The target is bacterial 7,8-dihydroneopterin aldolase.

Target sequence: MGKITLDGIEVVAKIGLLEEEQKAPQDLLVSLSLECDFEQVSISDDLSEGVDYREVIETVKRFALEYEGKTLERFAEQLADQLMEGFSIQRLHLQVDKPRYTRRLGLKEIRVEVER

Starting antibody Fv, numbered sequentially along each chain: VH: EVQLVQSGAEVKKPGESLKISCKGSGYTFTNSKIGWVRQMPGKGLEWMGIINTNNSYTRYSPSFQGQVTISADKSITTAYLQWSSLKASDTAMYYCARNRSNRFIGFDYWGQGTLVTVSS VL: DIVMTQTPLSSPVTLGQPASISCRSSQSYLKPYAEIYLSWLQQRPGQPPRLLIYKASDRFSGVPDRFSGSGAGTDFTLKISRVEAEDVGVYYCMQSTIGNLTFGGGTKVEIK

A model of the two together, with the target as the first chain:
């Protein structure tokens, strides 16, 4: 078993509790830790034989653009389920950060984490 | 060579249970997904659901959620489609198909099909 | 859910002439995610489906070059440059988005 870390995937999503937040896209950061088997990729030298992180990144970005919910919690839970459905991942740690729009709340960062 | 070999044709009565199989060979079974597709007599293709054979995550088409169970046994490289109680309307050809972890390829290899006939 | 609409439903074609099959999705695919999740399948009479085209335009291994795919956004086309007797069958488009797969209704190609 090995681990792939994809740290700070920049995505754009319409998200938030306020109606005006729902109408304007926001930047989020998605970070993933994927536990998966490297055996077939290490033998073939071909990412298509395992978890292709280029495809993982594409999936994350598409999910964010198509997301229609309000909360980071729902975003994280649904994205985690899609990644588990789509890729040969044994365990997943997923983190979503909302970095630039938390200043009014007096926070450095709002972060949601899910495990699978 | 990649092969998906399905269990043989079935003739059943309404209310009976059934489990049909799809055995994969010639590739790493746990690096892919197996989807199930129904084709009713004279009709088109209908996606029923899919299983990630690595971690057993399953997803069903809304039309089939609660109607069937999809499962896999990776120790014998086999996926299954199961009904607890067959109906006459379940009479159809059932295909399994491989979807690689790379979602851009779609269903690249298909089983030969399992004809299920449900009649009283 | 994405609905895939194929036209025509039936395409009788003279042997050696071209055929063209259209597939329209109810939703467009977004950029920068221009990877197209559209595939074309062929089902010959009495046989299981087989993959012809993926990513809208890439031929699968062993598929003759008379088959070509094109399109973007919501409109996709499968072309057979010269129809042969072995091309008789039903052709389906198929798409996958995040978490879903749907098929078009099929187009029957037959020799007239």
């Amino acid at each position: 078993m090995g681990k792939i870390t994809l740290d700070g995937i920049e995505v754009v999503a319409k998200i938030g509790l306020l109606e005006e937040e729902q109408k304007a896209p926001q930047d989020l950061l998605v970070s993933l830790s994927l536990e998966c088997d490297f055996e077939q990729v290490s033998i073939s030298d071909d990412l298509s034989e395992g978890v292709d992180y280029r495809e993982v990144i594409e999936t994350v970005k598409r999910f964010a653009l198509e997301y229609e919910g309000k909360t980071l919690e729902r975003f994280a839970e649904q994205l985690a389920d899609q990644l588990m459905e789509g890729f040969s991942i044994q365990r997943l740690h997923l983190q979503v950060d909302k970095p630039r729009y938390t200043r009014r709340l007096g926070l450095k960062e709002i972060r949601v984490e899910v495990e699978r | 060579e990649v092969q998906l070999v399905q269990s043989g044709a079935e003739v059943k009565k309404p209310g009976e249970s059934l489990k049909i199989s799809c055995k994969g060979s010639g590739y790493t079974f746990t690096n892919s997904k197996i989807g199930w597709v129904r084709q009713m007599p004279g009709k088109g293709l209908e996606w029923m659901g899919i299983i990630n054979t690595n971690n057993s995550y399953t997803r069903y088409s809304p039309s089939f959620q609660g109607q069937v169970t999809i499962s896999a046994d990776k120790s014998i490289t086999t996926a299954y489609l199961q009904w607890s109680s067959l109906k006459a309307s379940d009479t159809a050809m059932y295909y399994c198909a491989r979807n690689r972890s790379n979602r851009f390829i779609g269903f690249d290899y298909w089983g030969q099909g399992t004809l299920v006939t449900v009649s009283s | 859910d994405i609905v895939m609409t194929q036209t025509p439903l039936s395409s009788p074609v003279t042997l050696g002439q071209p055929a063209s099959i259209s597939c329209r999705s109810s939703q467009s695919y977004l950029k920068p995610y221009a990877e197209i999740y559209l595939s074309w399948l062929q089902q010959r009479p009495g046989q299981p489906p087989r993959l012809l085209i993926y990513k809208a335009s890439d031929r699968f291994s062993g598929v003759p070059d008379r088959f070509s795919g094109s399109g973007a956004g919501t409109d996709f086309t499968l072309k057979i440059s010269r129809v042969e007797a072995e091309d008789v069958g039903v052709y389906y488009c198929m798409q996958s988005t995040i978490g879903n797969l749907t098929f078009g209704g099929g187009t029957k190609v037959e020799i007239k």

All structures and outcomes here are computed, and none is confirmed by experiment.

The first design combines heavy-chain p.Asn55His and p.Arg103Trp. Asn55 hydrogen-bonds to the backbone of target Met84 and Ile89 and rests against Met84, while Arg103 only grazes target Thr59 and Gln82. Should the binder carry both changes, its predicted affinity falls sharply. No reliable pose emerges, so there are no new contacts to inspect. Histidine may fit the backbone site poorly, though the bulky tryptophan could also be responsible.

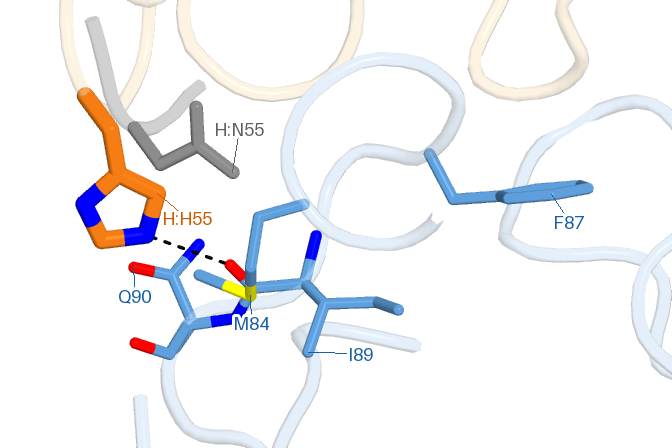
Heavy-chain p.Asn55His, with the old side chain gray, the new one orange, and target Met84, Phe87, Ile89 and Gln90 blue. Here and below, any dashes link polar atoms that lie close in one sampled model; a bond that most other predictions lack is treated as absent in the text.

Again from the starting sequence, take heavy-chain p.Asn52Phe and p.Asn54Tyr. Asn52 hydrogen-bonds to the backbone of target Met84, Glu85 and Phe87, and Asn54 lies against target Ser88 and bonds to Gln90. This pair vs. the working design: much weaker predicted binding. The complex cannot be placed with confidence, plausibly because large rings cannot reproduce the short-range hydrogen bonds of small amides.

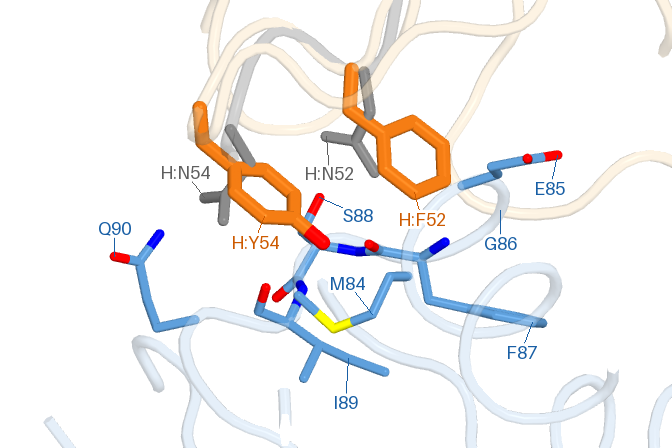
Heavy-chain p.Asn52Phe and p.Asn54Tyr, overlaid on the earlier pose beside target Met84 through Gln90.

Consider heavy-chain p.Asn31Thr with p.Tyr57Ser. Asn31 bonds to the backbone of target Glu49, and the Tyr57 ring covers target Asp81, Met84 and Glu85. Relative to the working design, predicted affinity is greatly lowered, and the binding mode is uncertain. Serine would leave most of the ring's footprint empty, although an effect of Thr31 cannot be excluded.

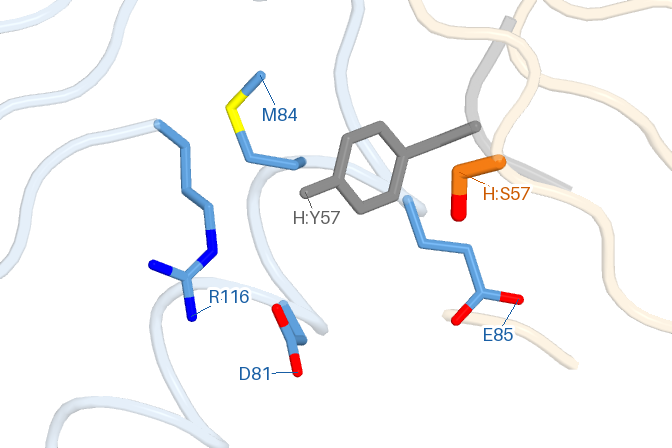
Heavy-chain p.Tyr57Ser near target Asp81, Met84, Glu85 and Arg116.

Next, heavy-chain p.Asn54Asp and p.Arg103Asn alter the partner of target Ser88 and Gln90 and the arginine that skims Thr59 and Gln82. Owing to these changes, the modelled complex weakens drastically, leaving no dependable pose. Aspartate keeps asparagine's shape but trades a hydrogen-bond donor for a negative charge, which may be unwelcome on this acidic target. Losing the arginine shifts the charge in the same direction.

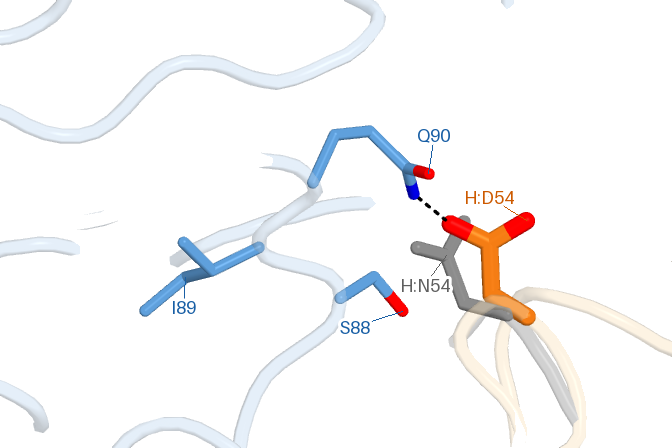
Heavy-chain p.Asn54Asp with target Ser88, Ile89 and Gln90.

Heavy-chain p.Arg59Lys comes with light-chain p.Ile98Gln. Arg59 forms a salt bridge with target Glu85, and Ile98 sits against target Phe63 and Gln82. Should the binder carry this pair, its affinity is expected to hold about steady, so neither is kept. Lys59 preserves the bridge, suggesting that either positive side chain serves. Gln98 only brushes target Arg62, Phe63, Glu66 and Gln82, so the isoleucine's packing seems dispensable here.

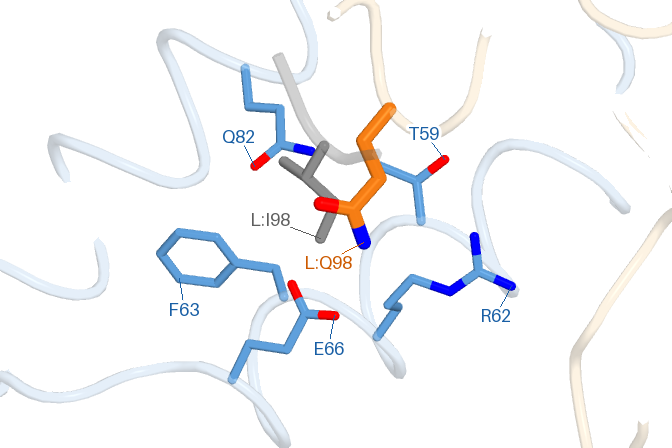
Light-chain p.Ile98Gln among target Arg62, Phe63, Glu66 and Gln82.

Heavy-chain p.Asn55Ile and p.Ser101Val replace the amide that holds the backbone of target Met84 and Ile89, and a serine in faint contact with target Gly86 and Ser88. These changes vs. the working design: far weaker computed binding. There is no trustworthy structure to read, but isoleucine's side chain cannot hydrogen-bond, making position 55 a reasonable suspect.

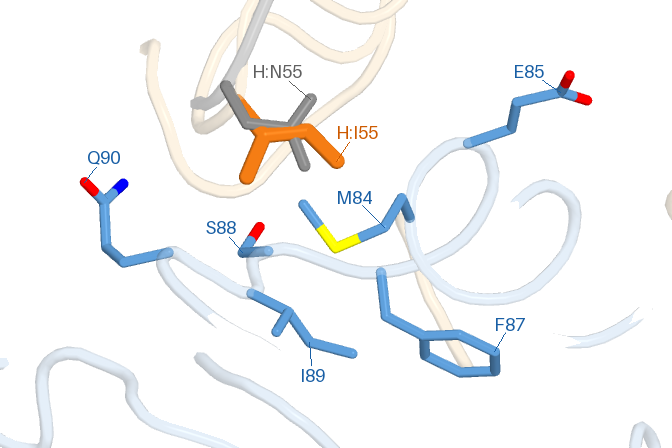
Heavy-chain p.Asn55Ile, superimposed on the earlier pose near target Met84, Ser88 and Ile89.

Consider heavy-chain p.Asn52Leu with light-chain p.Tyr37Leu. Asn52 engages the backbone of target Met84, Glu85 and Phe87, while Tyr37 hydrogen-bonds to target Arg62. Relative to the working design, still the starting sequence, predicted affinity is steeply lowered and the pose is unresolved. Leucine is close to asparagine in size, so lost polar bonding, at either site, is a likelier cause than bulk.

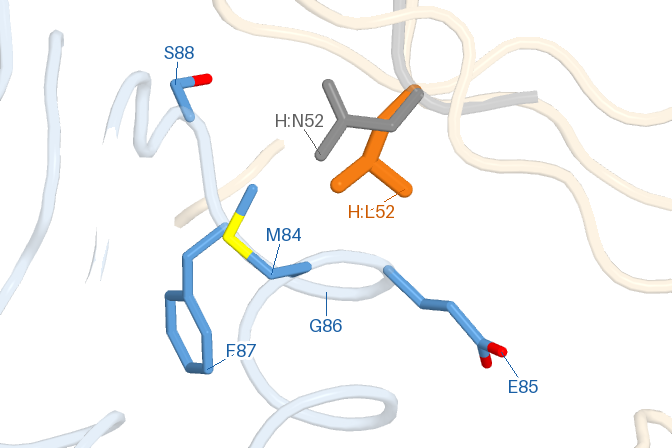
Heavy-chain p.Asn52Leu, overlaid on the earlier pose beside target Met84 through Ser88.

Now take heavy-chain p.Tyr57Phe and light-chain p.Ile36Glu. Tyr57 lies across target Asp81, Met84 and Glu85, whereas Ile36 has no consistent contact. Owing to this pair, the complex is predicted to strengthen, and it becomes the working design. Phe57 keeps the same packing, and Glu36 forms a salt bridge with target Arg62. That added charge pair is the likelier source of the gain, though the changes are not tested separately.

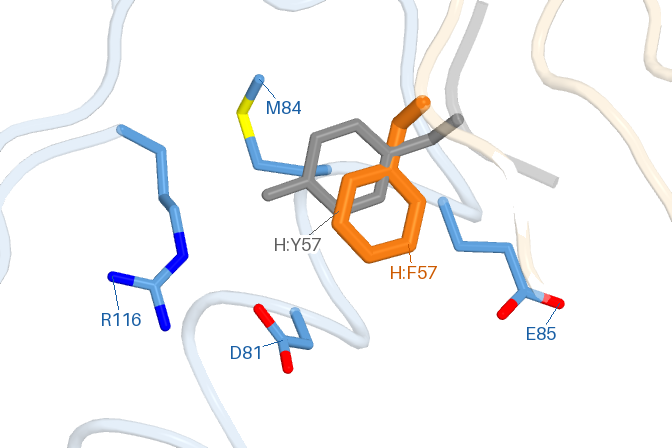
Heavy-chain p.Tyr57Phe near target Asp81, Met84, Glu85 and Arg116.

Heavy-chain p.Asn54Ser and p.Phe57Ala shorten the residue facing target Ser88 and Gln90 and the one covering Asp81, Met84 and Glu85. Should the binder carry both, its predicted affinity falls a long way. Ser54 retains the Ser88 contact and the backbone hydrogen bond to Gln90 but loses the side-chain bond, and Ala57 reaches only Met84. Both replacements appear too short to do the whole job.

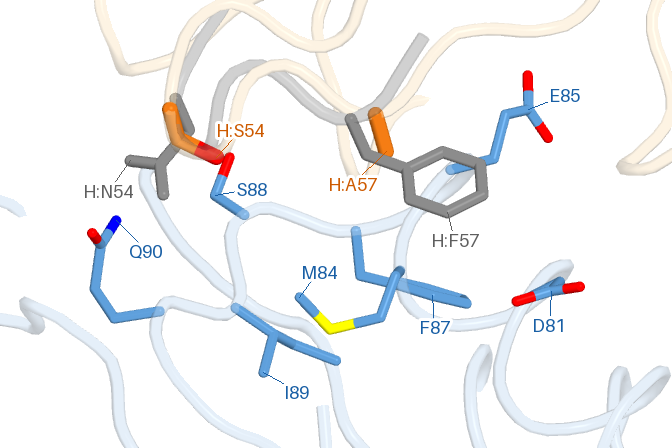
Heavy-chain p.Asn54Ser and p.Phe57Ala with target Asp81, Met84, Glu85, Ser88 and Gln90.

Light-chain p.Tyr29Arg and p.Thr97Arg both replace residues without a lasting target contact. The double change vs. the working design: stronger predicted binding, so both are carried forward. Arg29 packs against target Glu68 and pairs with its charge, Arg97 bridges to target Glu66, and light-chain Ile98 gains contact with Glu85. Long, positive side chains probably help by reaching acidic groups that were previously unused.

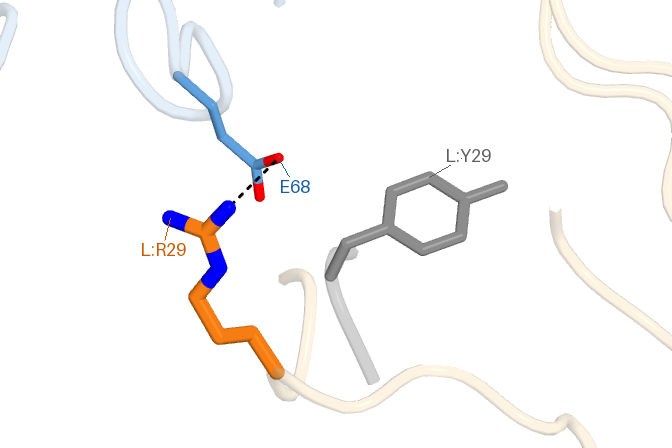
Light-chain p.Tyr29Arg beside target Glu68, with the old binder overlaid on the new pose.

Consider heavy-chain p.Phe57Tyr with light-chain p.Tyr37Gln. Phe57 covers target Asp81, Met84 and Glu85, and Tyr37 bonds to target Arg62. Relative to the working design, computed affinity is lowered. Tyr57 keeps the packing and adds a hydrogen bond to Asp81, while heavy-chain Lys33 gains a bridge to Glu85. However, Gln37 gives up Arg62 and merely grazes Glu66, light-chain Ile98 leaves Glu85, and light-chain Arg29 comes near the like charge of target Lys14. These light-chain costs may outweigh the new bonds.

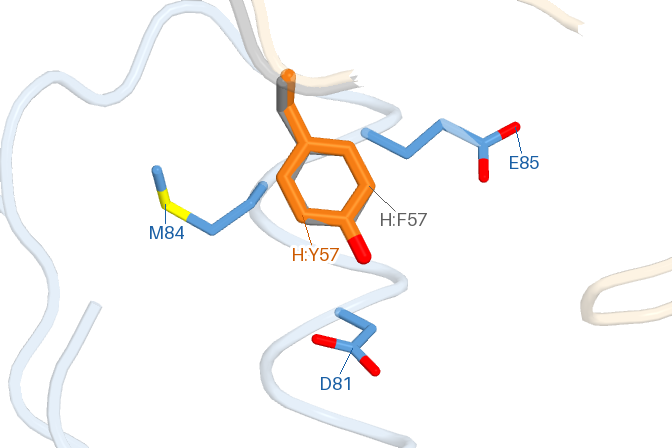
Heavy-chain p.Phe57Tyr with target Asp81, Met84 and Glu85.

Heavy-chain p.Arg103Thr is paired with light-chain p.Ile98Leu. In the working design, Arg103 sits near the similarly positive target Arg62, and Ile98 contacts target Gln82 and Glu85. With these changes, the modelled complex stays about as strong as before, and neither is adopted. Thr103 makes no stable contact. Leu98 extends its packing to target Gly86 and bonds through its backbone to Gln82, while the light-chain Gly99 backbone bonds to Glu85. The contacts look better and do not explain the flat result.

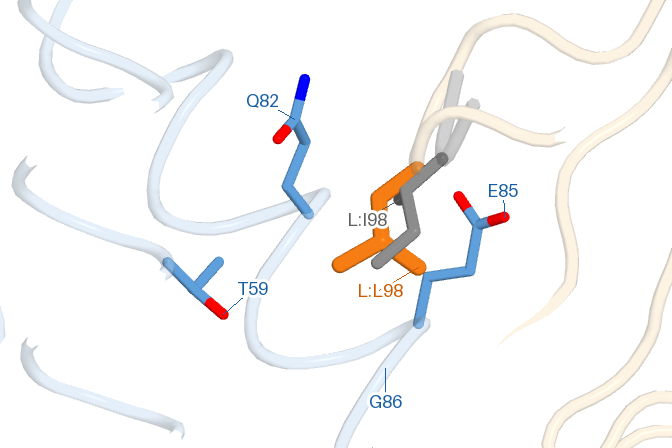
Light-chain p.Ile98Leu among target Thr59, Gln82, Glu85 and Gly86.

Heavy-chain p.Arg103Thr returns alongside light-chain p.Arg97Val, replacing the arginine near target Arg62 and the one bridging to Glu66, respectively. Should the binder carry these, its predicted affinity falls. Neither new residue holds a contact, and light-chain Arg29 loses its packing against target Glu68. Since Thr103 also appears in the preceding neutral design, the missing Glu66 bridge is the more probable cause.

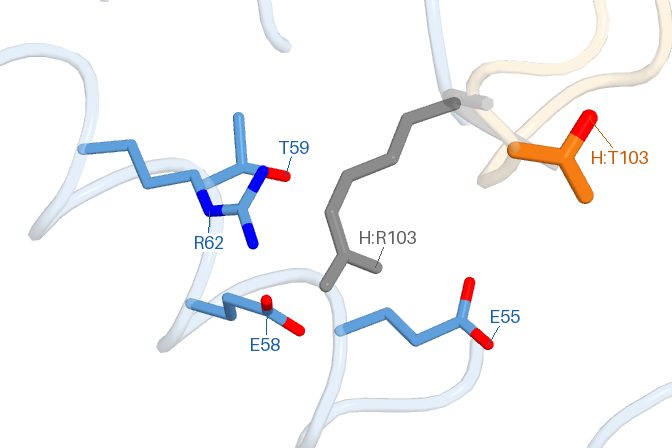
Heavy-chain p.Arg103Thr near target Glu55, Glu58, Thr59 and Arg62.

Take heavy-chain p.Ser101Leu with light-chain p.Leu101Tyr. The serine just reaches target Gly86, and the light-chain leucine has no regular partner on the target. This pair vs. the working design: stronger in the prediction, and both are kept. Heavy-chain Leu101 settles against target Gly86, Phe87 and Ser88, while light-chain Tyr101 packs and hydrogen-bonds at Glu85. That glutamate also gains a salt bridge from heavy-chain Lys33 and a bond from the light-chain Gly99 backbone, although light-chain Arg29 loses its Glu68 packing. Fuller enclosure of Glu85 and the adjoining loop plausibly explains the gain.

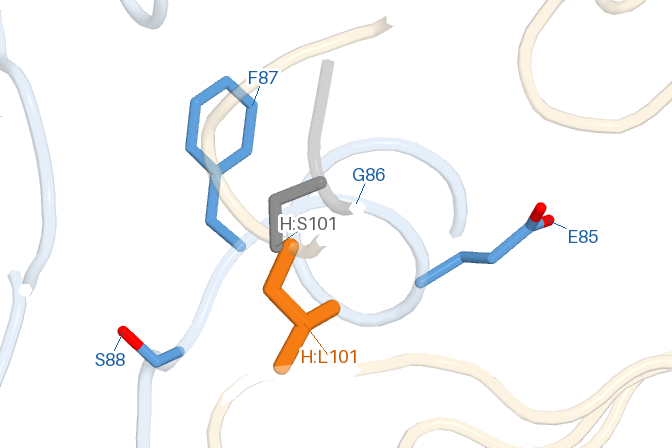
Heavy-chain p.Ser101Leu beside target Glu85, Gly86, Phe87 and Ser88.

Consider heavy-chain p.Asn52Lys and p.Asn55Val. Between them, these asparagines bond to the backbone of target Met84, Glu85, Phe87 and Ile89. Relative to the working design, predicted affinity is greatly lowered. Lys52 still bonds to Met84 and Phe87 but misses Glu85, and Val55 falls out of contact. Heavy-chain Asn54 also loses its Ser88 packing and backbone bond to Gln90, and heavy-chain Ile50 leaves Glu85. The spreading losses suggest that the asparagines help seat the whole CDR-H2 loop.

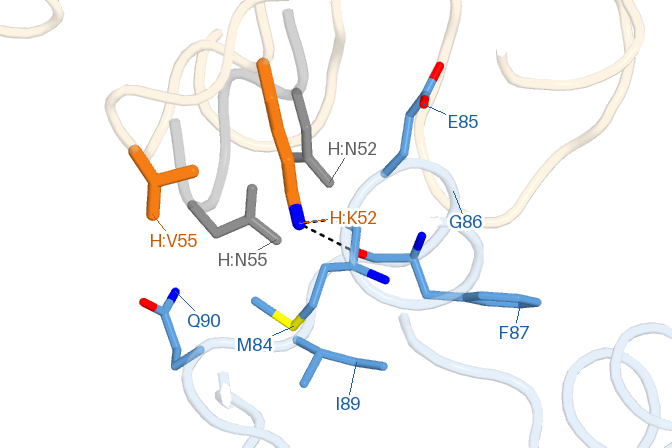
Heavy-chain p.Asn52Lys and p.Asn55Val with target Met84, Glu85, Phe87, Ile89 and Gln90.

The best design overall carries heavy-chain p.Tyr57Phe and p.Ser101Leu with light-chain p.Tyr29Arg, p.Ile36Glu, p.Thr97Arg and p.Leu101Tyr. Its interface is modelled confidently, and its predicted binding is far better than at the start.

Final sequence: VH: EVQLVQSGAEVKKPGESLKISCKGSGYTFTNSKIGWVRQMPGKGLEWMGIINTNNSFTRYSPSFQGQVTISADKSITTAYLQWSSLKASDTAMYYCARNRLNRFIGFDYWGQGTLVTVSS VL: DIVMTQTPLSSPVTLGQPASISCRSSQSRLKPYAEEYLSWLQQRPGQPPRLLIYKASDRFSGVPDRFSGSGAGTDFTLKISRVEAEDVGVYYCMQSRIGNYTFGGGTKVEIK

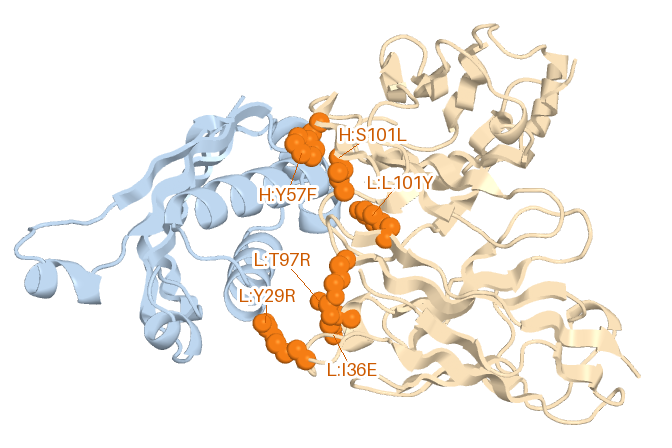
The final complex, with the target pale blue, the binder pale orange and side chains that differ from the start as orange spheres.

The predictions favor a binder that grips target Met84 through Gln90, where a helix ends and turns into a strand. Small, neutral amides suit this stretch, with heavy-chain Asn52 and Asn55 bonding to its backbone and Asn54 to Gln90. Heavy-chain Asn102, never varied, adds bonds around target Gly50, Gly86 and Ser88. For packing, the favored choices are an aromatic ring at heavy-chain 57 and leucine at heavy-chain 101. Target Glu85 is best surrounded by positive charges and hydrogen-bond donors, here heavy-chain Lys33 and Arg59, light-chain Tyr101 and the light-chain Gly99 backbone.

On the neighbouring helix, the predictions favor complementary charges: an acid at light-chain 36 for target Arg62 and arginine at light-chain 97 for Glu66. The case for light-chain Arg29 is less firm, since its Glu68 contact does not persist. Light-chain 98 appears tolerant, as does lysine at heavy-chain 59. The changes to avoid are replacing heavy-chain Asn52, Asn54 or Asn55, cutting away the ring at heavy-chain 57, and removing light-chain Tyr37 or Arg97. Because every change comes paired with another, these single-position preferences remain inferences.